Recognition of a DUF1413 domain protein by an antibody Fv

The target was a DUF1413 domain-containing protein from Bacillota, or possibly one domain of it: MIITSETSLSDLFEIAIKATKDLSPNEEFIVKDLFRGFEWNRIPKGNRTKLGSQFFTYVNSNKCENIIALGKTAQNQQRYKSTI

The starting binder was an antibody Fv: VH: QITLKESGPTLVKPTQTLTLTCSFSGFSLSTDDVAVGWIRQPPGKALEWLALIYGDDSKDHTTSLKTRLTISKDTSKNQVVLTMTNMDPVDTATYYCARILTSEGFPRFYFDIWGQGTTVTVSS VL: ELVLTQPPSVSAAPGQKVTISCSGSSSNLANLLLSWYQQLPGTAPKLLIYDNNKRPSGIPDRFSGSKSGTSATLGITGLQTGDEADYYCGTFDFTSDDGVFGGGTELTVL

The two are predicted to dock like this:
Amino acid sequence: MIITSETSLSDLFEIAIKATKDLSPNEEFIVKDLFRGFEWNRIPKGNRTKLGSQFFTYVNSNKCENIIALGKTAQNQQRYKSTI
Amino acid sequence: QITLKESGPTLVKPTQTLTLTCSFSGFSLSTDDVAVGWIRQPPGKALEWLALIYGDDSKDHTTSLKTRLTISKDTSKNQVVLTMTNMDPVDTATYYCARILTSEGFPRFYFDIWGQGTTVTVSS
Amino acid sequence: ELVLTQPPSVSAAPGQKVTISCSGSSSNLANLLLSWYQQLPGTAPKLLIYDNNKRPSGIPDRFSGSKSGTSATLGITGLQTGDEADYYCGTFDFTSDDGVFGGGTELTVL
């Protein structure tokens, strides 16, 4: 799927979830890392924040057993870790 | 030093369009983690969020008023403009602009610096 | 749609502690970040607490915040007469794309 400025939040979230399947055990990441750099730059700033909220909610839910939330980066972005 | 200041008419008549300008200094909307928003407060009542704008022109408007609200910016002048159509006496309020701190990929959202507010009365 | 409910007023004597509650009408508040604002009489609101429990620089540690599930609390210890103000909780509901404020709480220091 080609990401554009028009790509829906639901599609962006599915792409992010699928990308987490390729993580190695104990690999740390931020939501931006789940996208190629040029893909991330295409996402409107409002949707980057909304995607962050949706992903944070998912990680803290009962349906997410493979990812934990960590502290934040120096740039104040939420870090995560794959547990498997 | 970060400041924001609201300007515009203090009196409008019912049905008229209100245009308010937020002039800010000490930051730029080109910064990735910043937006500017508008909040109003009717006399003796609670705060009500209206709209926001990011540097890349992404926008959000409160659902109840979105057909009446337009928000725009002039990044070169460090200004954000709110337009509200079809004013009614119930829209009498103090209108604030404020800086919003966000983070890409994280659900941060809060108003860290506020303007002093401008009071708008809607009356015949 | 998310509604934040606060008590209309609270009061306590100087030097005492007070808490101000903020209750959300929707379970999605559990995964949102809450902020608190102080509005002194005749002034613009000022940020007191962000990200549920963090203080910006210049806010004394006698102001504290917590959130559990759909309920949040602002705590103020060592009350001073200068703390008389209206206090608002606020968040952004990213599912409805709406900013939300509570109805506000008037603090009186007796």
């Amino acid at each position: 799927m080609i990401i554009t400025s028009e790509t829906s939040l639901s599609d962006l979230f599915e792409i992010a979830i699928k990308a987490t399947k390729d993580l190695s055990p104990n690999e740390e990441f931020i939501v931006k890392d789940l996208f190629r750099g040029f893909e991330w730059n295409r996402i409107p700033k409002g949707n980057r924040t909304k995607l962050g909220s949706q992903f944070f909610t998912y990680v803290n839910s009962n349906k997410c057993e493979n990812i934990i939330a960590l502290g934040k980066t120096a740039q104040n972005q939420q870090r995560y870790k794959s547990t498997i | 030093q970060i400041t924001l200041k609201e300007s515009g008419p203090t009196l409008v008549k019912p049905t008229q369009t209100l245009t308010l300008t937020c002039s800010f200094s000490g930051f730029s909307l080109s910064t990735d983690d910043v937006a500017v928003g508008w909040i109003r407060q009717p006399p003796g009542k609670a705060l009500e969020w209206l709209a926001l704008i990011y540097g890349d022109d992404s926008k959000d408007h409160t659902t109840s008023l979105k057909t009446r609200l337009t928000i725009s910016k002039d990044t070169s002048k460090n200004q954000v403009v709110l337009t509200m159509t079809n004013m009614d006496p119930v829209d009498t309020a103090t209108y604030y602009c404020a800086r919003i701190l966000t983070s890409e990929g994280f659900p941060r959202f809060y108003f860290d610096i506020w303007g002093q507010g401008t009071t708008v009365t809607v009356s015949s | 749609e998310l509604v934040l409910t606060q008590p209309p007023s609270v009061s306590a004597a100087p030097g005492q502690k007070v808490t101000i509650s903020c209750s959300g009408s929707s379970s999605n508040l559990a995964n949102l970040l809450l902020s608190w604002y102080q509005q002194l009489p005749g002034t613009a609101p000022k940020l007191l607490i962000y990200d549920n429990n963090k203080r910006p620089s210049g806010i004394p540690d006698r102001f504290s915040g917590s959130k559990s599930g759909t309920s949040a609390t602002l705590g103020i210890t060592g009350l001073q007469t200068g703390d008389e103000a209206d206090y608002y909780c606020g968040t952004f509901d990213f599912t409805s794309d709406d900013g939300v404020f509570g109805g506000g709480t008037e603090l009186t220091v007796l």

Binder residues are marked HC (heavy chain) or LC (light chain), unmarked residues are the target's, and numbering is sequential along each chain. All structures and binding outcomes were predicted by computer, not measured.

The site was largely helical and rich in positive charge. K45 paired with HC D32, R48 with HC E104, and K50 with both HC D60 and LC D97. The third HC loop also reached W40 and the target's loop residues K72, N76 and Q78. Each variant was compared with its parent, the best design up to that point.

The LC N31→H/LC D97→R variant was built from the starting Fv and was predicted to be a far weaker binder. LC N31 had rested on T57, and LC D97 had formed a salt bridge with K50. The variant could not be placed reliably, but an arginine facing that lysine would probably turn attraction into repulsion.

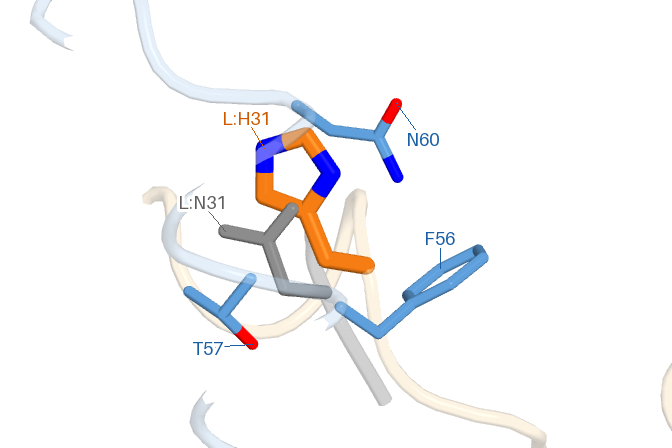
LC N31→H is shown near F56, T57 and N60, with the old side chain gray, the new one orange and target residues blue. The close-ups each come from a single predicted structure, whose polar contacts are dashed; the discussion ignores those that don't recur across predictions.

When HC L29→Q/LC D97→K was examined, predicted binding was greatly diminished. HC L29 had made no lasting target contact, and no dependable bound arrangement emerged. Charge reversal opposite K50 was again a likely cause, though it was not tested alone.

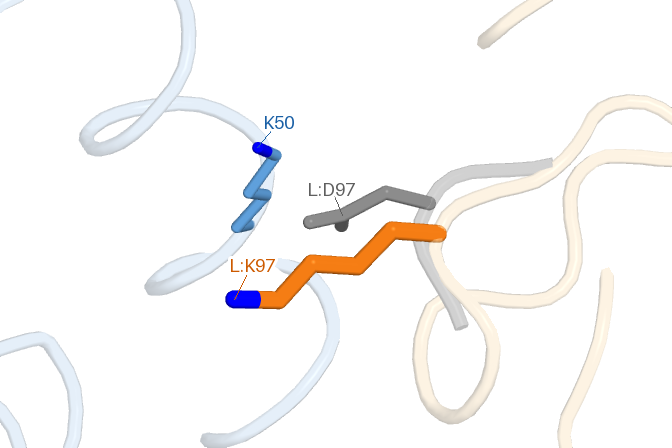
LC D97→K is shown beside K50, with the variant laid onto the parent's pose.

Checked in silico, HC D32→Y/HC R108→E/LC N31→G looked like a step down. The replaced residues had supplied a salt bridge to K45, hydrogen bonds to N76 and packing on T57, respectively. The new contacts were uncertain, and any of the substitutions could have contributed.

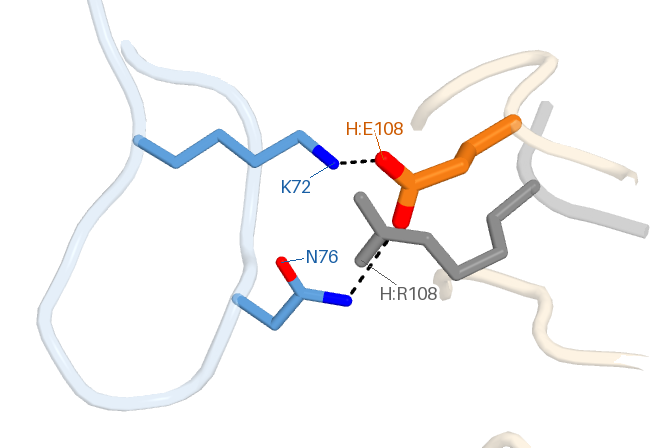
HC R108→E is shown with K72 and N76.

With HC Y54→T/HC P107→V, the modelled Fv plausibly bound far worse. HC Y54 had lain against K45 and G46, and HC P107 against S53 and F56. No trustworthy pose resulted. Threonine offers less surface than tyrosine and valine restrains a loop less than proline, so either change may have loosened the fit.

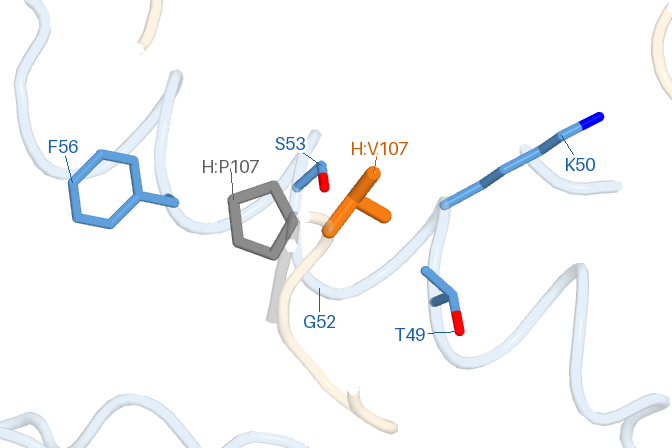
HC P107→V is shown with T49, K50, G52, S53 and F56.

Carrying HC D56→E/HC G105→N, the binder was predicted to underperform the parent by a wide margin. HC D56 had hydrogen-bonded to the backbone of K45, and the backbone of HC G105 to that of R48. Such bonds depend on precise spacing, which may have been disturbed, although the complex was too uncertain to show it.

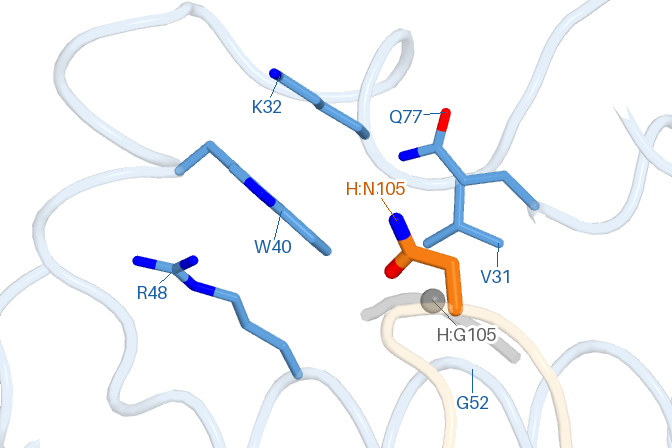
HC G105→N is shown among K32, W40, R48 and Q77.

The HC E104→D/HC G105→D/HC F106→Y variant, still built from the starting Fv, was the stronger binder in the prediction. HC D104 kept the hydrogen bond to W40 and salt bridge to R48 while adding packing on K32. HC D105 lay against Q77 and made a backbone hydrogen bond with Q78 in place of the glycine's bond with R48. HC Y106 added N76 to its contacts with K72 and Q78.

Nearby, HC T102 and HC R108 gained hydrogen bonds to T49 and Q78, respectively, while HC S103 lost its bond to N76 and HC P107 its packing on S53. A more acidic, polar loop probably suited this surface of basic and amide side chains. All three substitutions passed into the new parent.

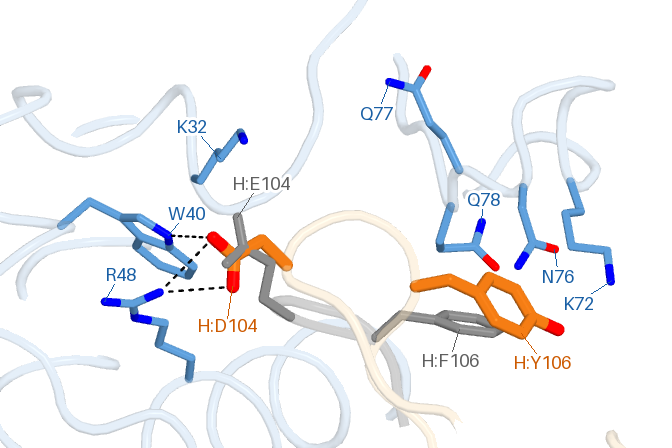
HC E104→D and HC F106→Y are shown with K32, W40, R48, K72 and N76 to Q78.

On examination, HC Y106→N/LC N31→G diminished predicted binding. HC N106 only grazed the residues that the tyrosine had covered, and LC G31 kept a backbone hydrogen bond to T57 but no longer packed there. Hydrogen bonds from the third HC loop to T49, W40 and Q78 disappeared, and HC R108 came near the similarly charged K72. The aromatic ring may have helped seat the whole loop.

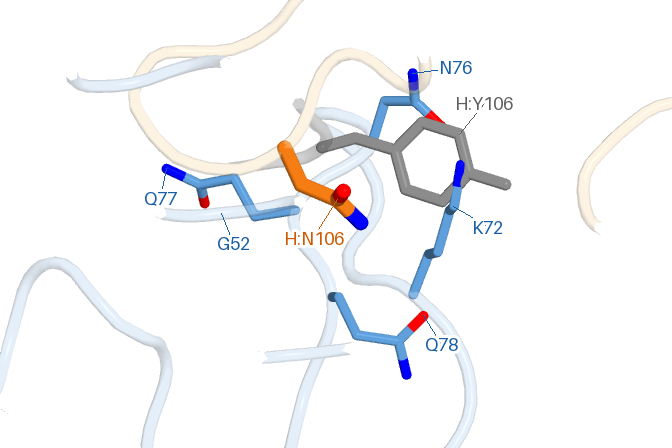
HC Y106→N is shown with G52, K72 and N76 to Q78.

In silico, HC D60→A/HC D104→S/LC N31→Y looked like a severe downgrade. It removed acids paired with K50 and R48 and enlarged the residue beside T57. No reliable complex was found, and the missing charges offered the simplest explanation.

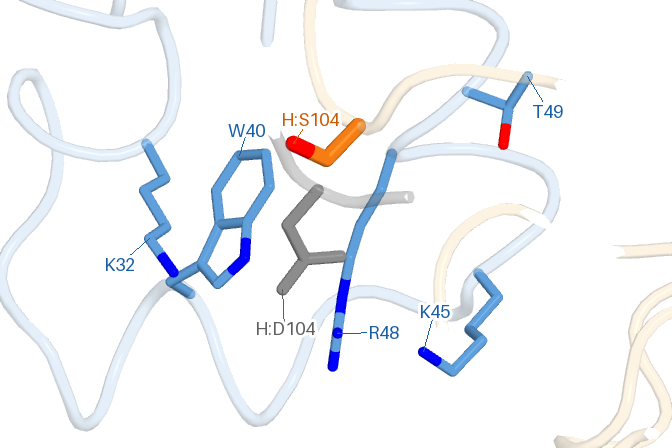
HC D104→S is shown near K32, W40 and R48, with the variant laid onto the parent's pose.

With HC G55→D/LC L32→F, the modelled Fv plausibly bound better, and it became the parent. Where glycine had made no steady contact, HC D55 formed a salt bridge with K45. LC F32, like the leucine, merely brushed T57. HC T102 also gained packing on T49, and HC D105 a hydrogen bond to Q77. The added charge pair may have helped, but the substitutions were not separated.

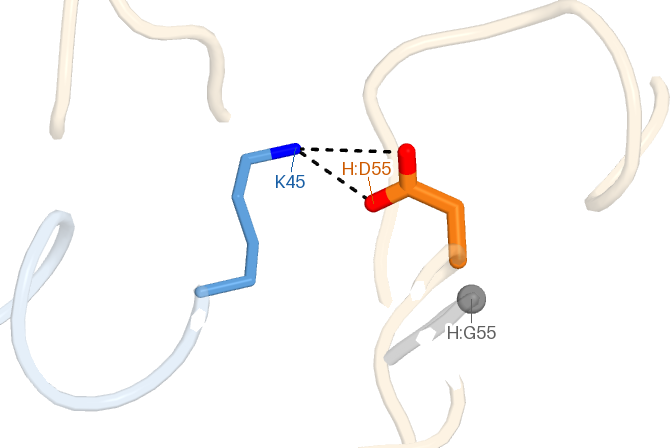
HC G55→D is shown with K45.

With HC F109→L/HC F111→Y in place, the binder was predicted to outperform the parent, and both were kept. HC L109 packed on T49 as phenylalanine had, and neither residue at HC position 111 engaged the target steadily. HC Y54 newly met T49, but the contacts otherwise left the gain unexplained.

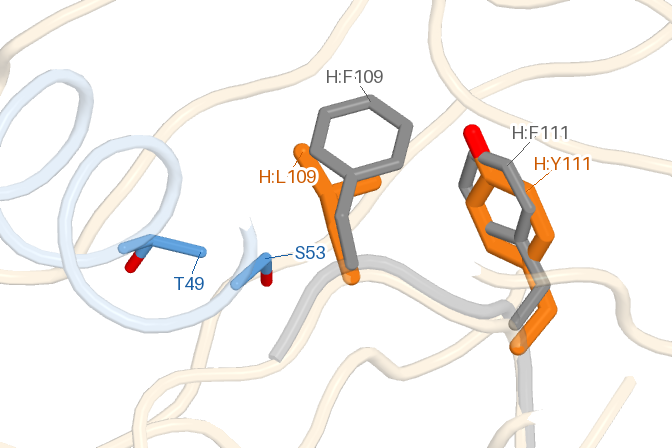
HC F109→L and HC F111→Y are shown with T49 and S53.

The HC D60→E/LC A30→G variant, built from that parent, was computed to be much the weaker binder. HC D60 had paired with K50, whereas LC A30 had no regular partner. With the charge conserved and no credible pose to inspect, the cause was unclear.

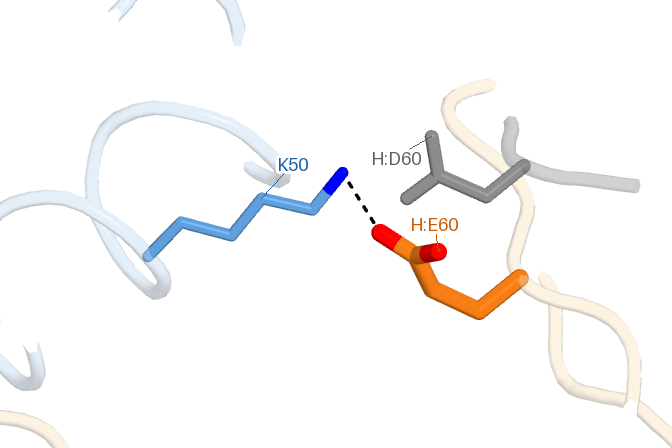
HC D60→E is shown with K50.

When HC D60→E/LC T95→I was examined, expected binding fell sharply. The same acid opposite K50 was lengthened, and LC T95 had made no steady target contact. The bound arrangement was again uncertain, so neither substitution could be singled out.

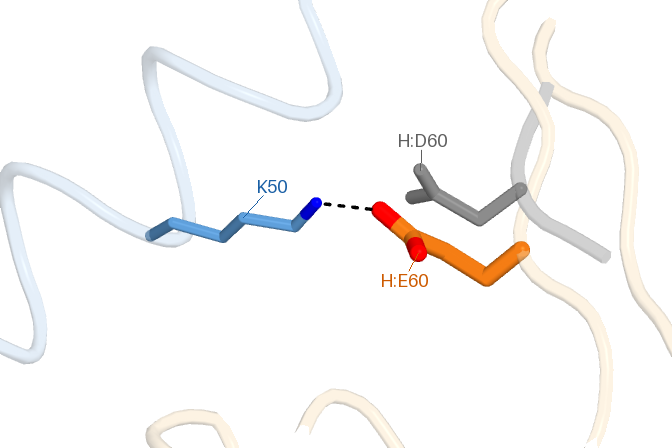
HC D60→E is drawn alongside K50.

Checked computationally, HC Y106→L/LC F32→Q looked like a large step down. It removed one ring that lay on K72, N76 and Q78 and another that skimmed T57. The variant could not be positioned with confidence, but the result fitted a preference for an aromatic residue at HC position 106.

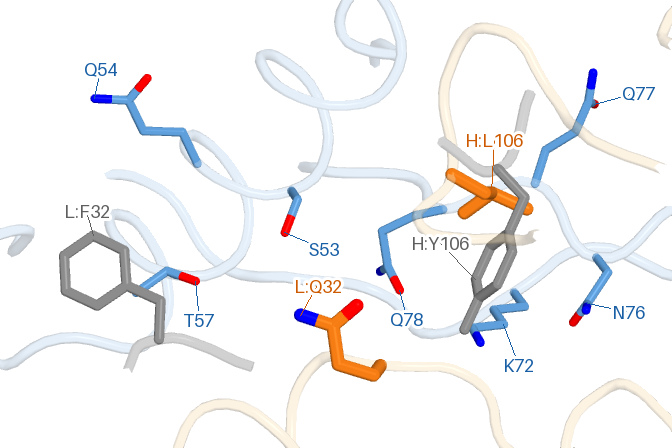
HC Y106→L and LC F32→Q are shown with S53, Q54, T57, K72 and N76 to Q78.

With HC L101→E/LC A30→G, the modelled Fv plausibly bound about as well as the parent, which was retained. HC E101, like the leucine, found no steady partner, and LC G30 made only a glancing new contact with T57. Extra negative charge apparently offered little without a basic residue to meet it.

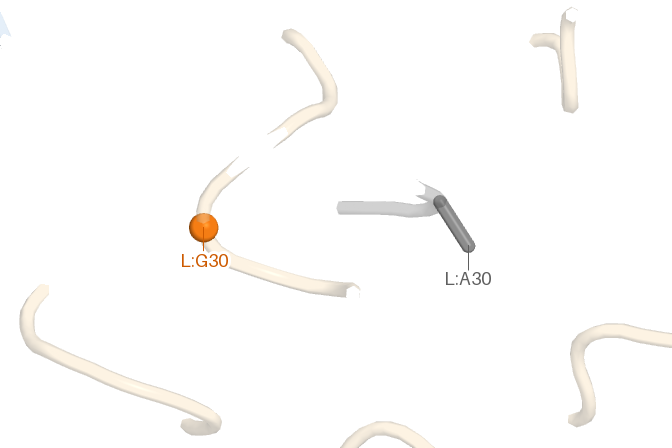
LC A30→G is shown with the parent laid onto the variant's pose and no target residue close enough to draw.

Bearing HC D60→E/LC G99→Q, the binder was predicted to outperform the parent and replaced it. HC E60 preserved the salt bridge with K50, and LC Q99, like the glycine, made no steady contact. Elsewhere, LC F32 settled onto L9 and Q54, and LC L33 gained a backbone hydrogen bond to S53. Contacts of HC Y54 with T49, HC S58 with G46 and HC P107 with S53 were lost. Because HC E60 had also appeared in two much poorer variants, its effect seemed to depend on the accompanying LC substitution, which here may have shifted the fit indirectly.

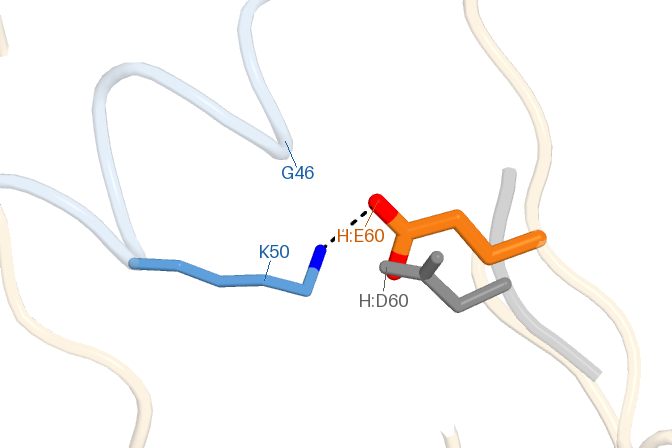
HC D60→E is shown with G46 and K50.

This variant was the best overall, with a confidently modelled interface and far better predicted binding than the starting Fv: VH: QITLKESGPTLVKPTQTLTLTCSFSGFSLSTDDVAVGWIRQPPGKALEWLALIYDDDSKEHTTSLKTRLTISKDTSKNQVVLTMTNMDPVDTATYYCARILTSDDYPRLYYDIWGQGTTVTVSS VL: ELVLTQPPSVSAAPGQKVTISCSGSSSNLANFLLSWYQQLPGTAPKLLIYDNNKRPSGIPDRFSGSKSGTSATLGITGLQTGDEADYYCGTFDFTSDDQVFGGGTELTVL

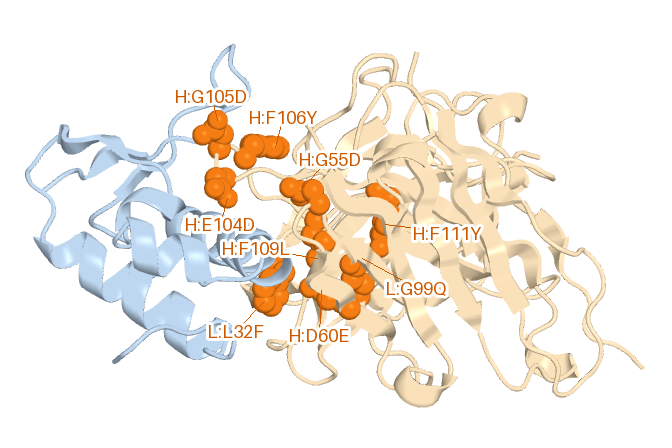
The final complex is shown with the target pale blue, the binder pale orange and side chains that differ from the start as orange spheres.

The predictions favored acids placed directly against the target's basic residues: HC D33 and HC D55 at K45, HC D104 at K32 and R48, and an acid at HC position 60 facing K50, where glutamate succeeded only alongside LC Q99. They also favored aromatic packing, with HC Y54 on K45 and G46, HC Y106 on K72, N76 and Q78, and LC F32 on L9, K50 and Q54. Short polar side chains supplied hydrogen bonds, from HC D56 to the K45 backbone, HC T102 to T49 and HC D105 to Q77.

The disfavored variants put positive charge opposite K50, removed paired acids, gave up the rings of HC Y54, HC Y106 or HC P107, or replaced LC N31. Since every substitution was tested in combination, each of these preferences remained an inference.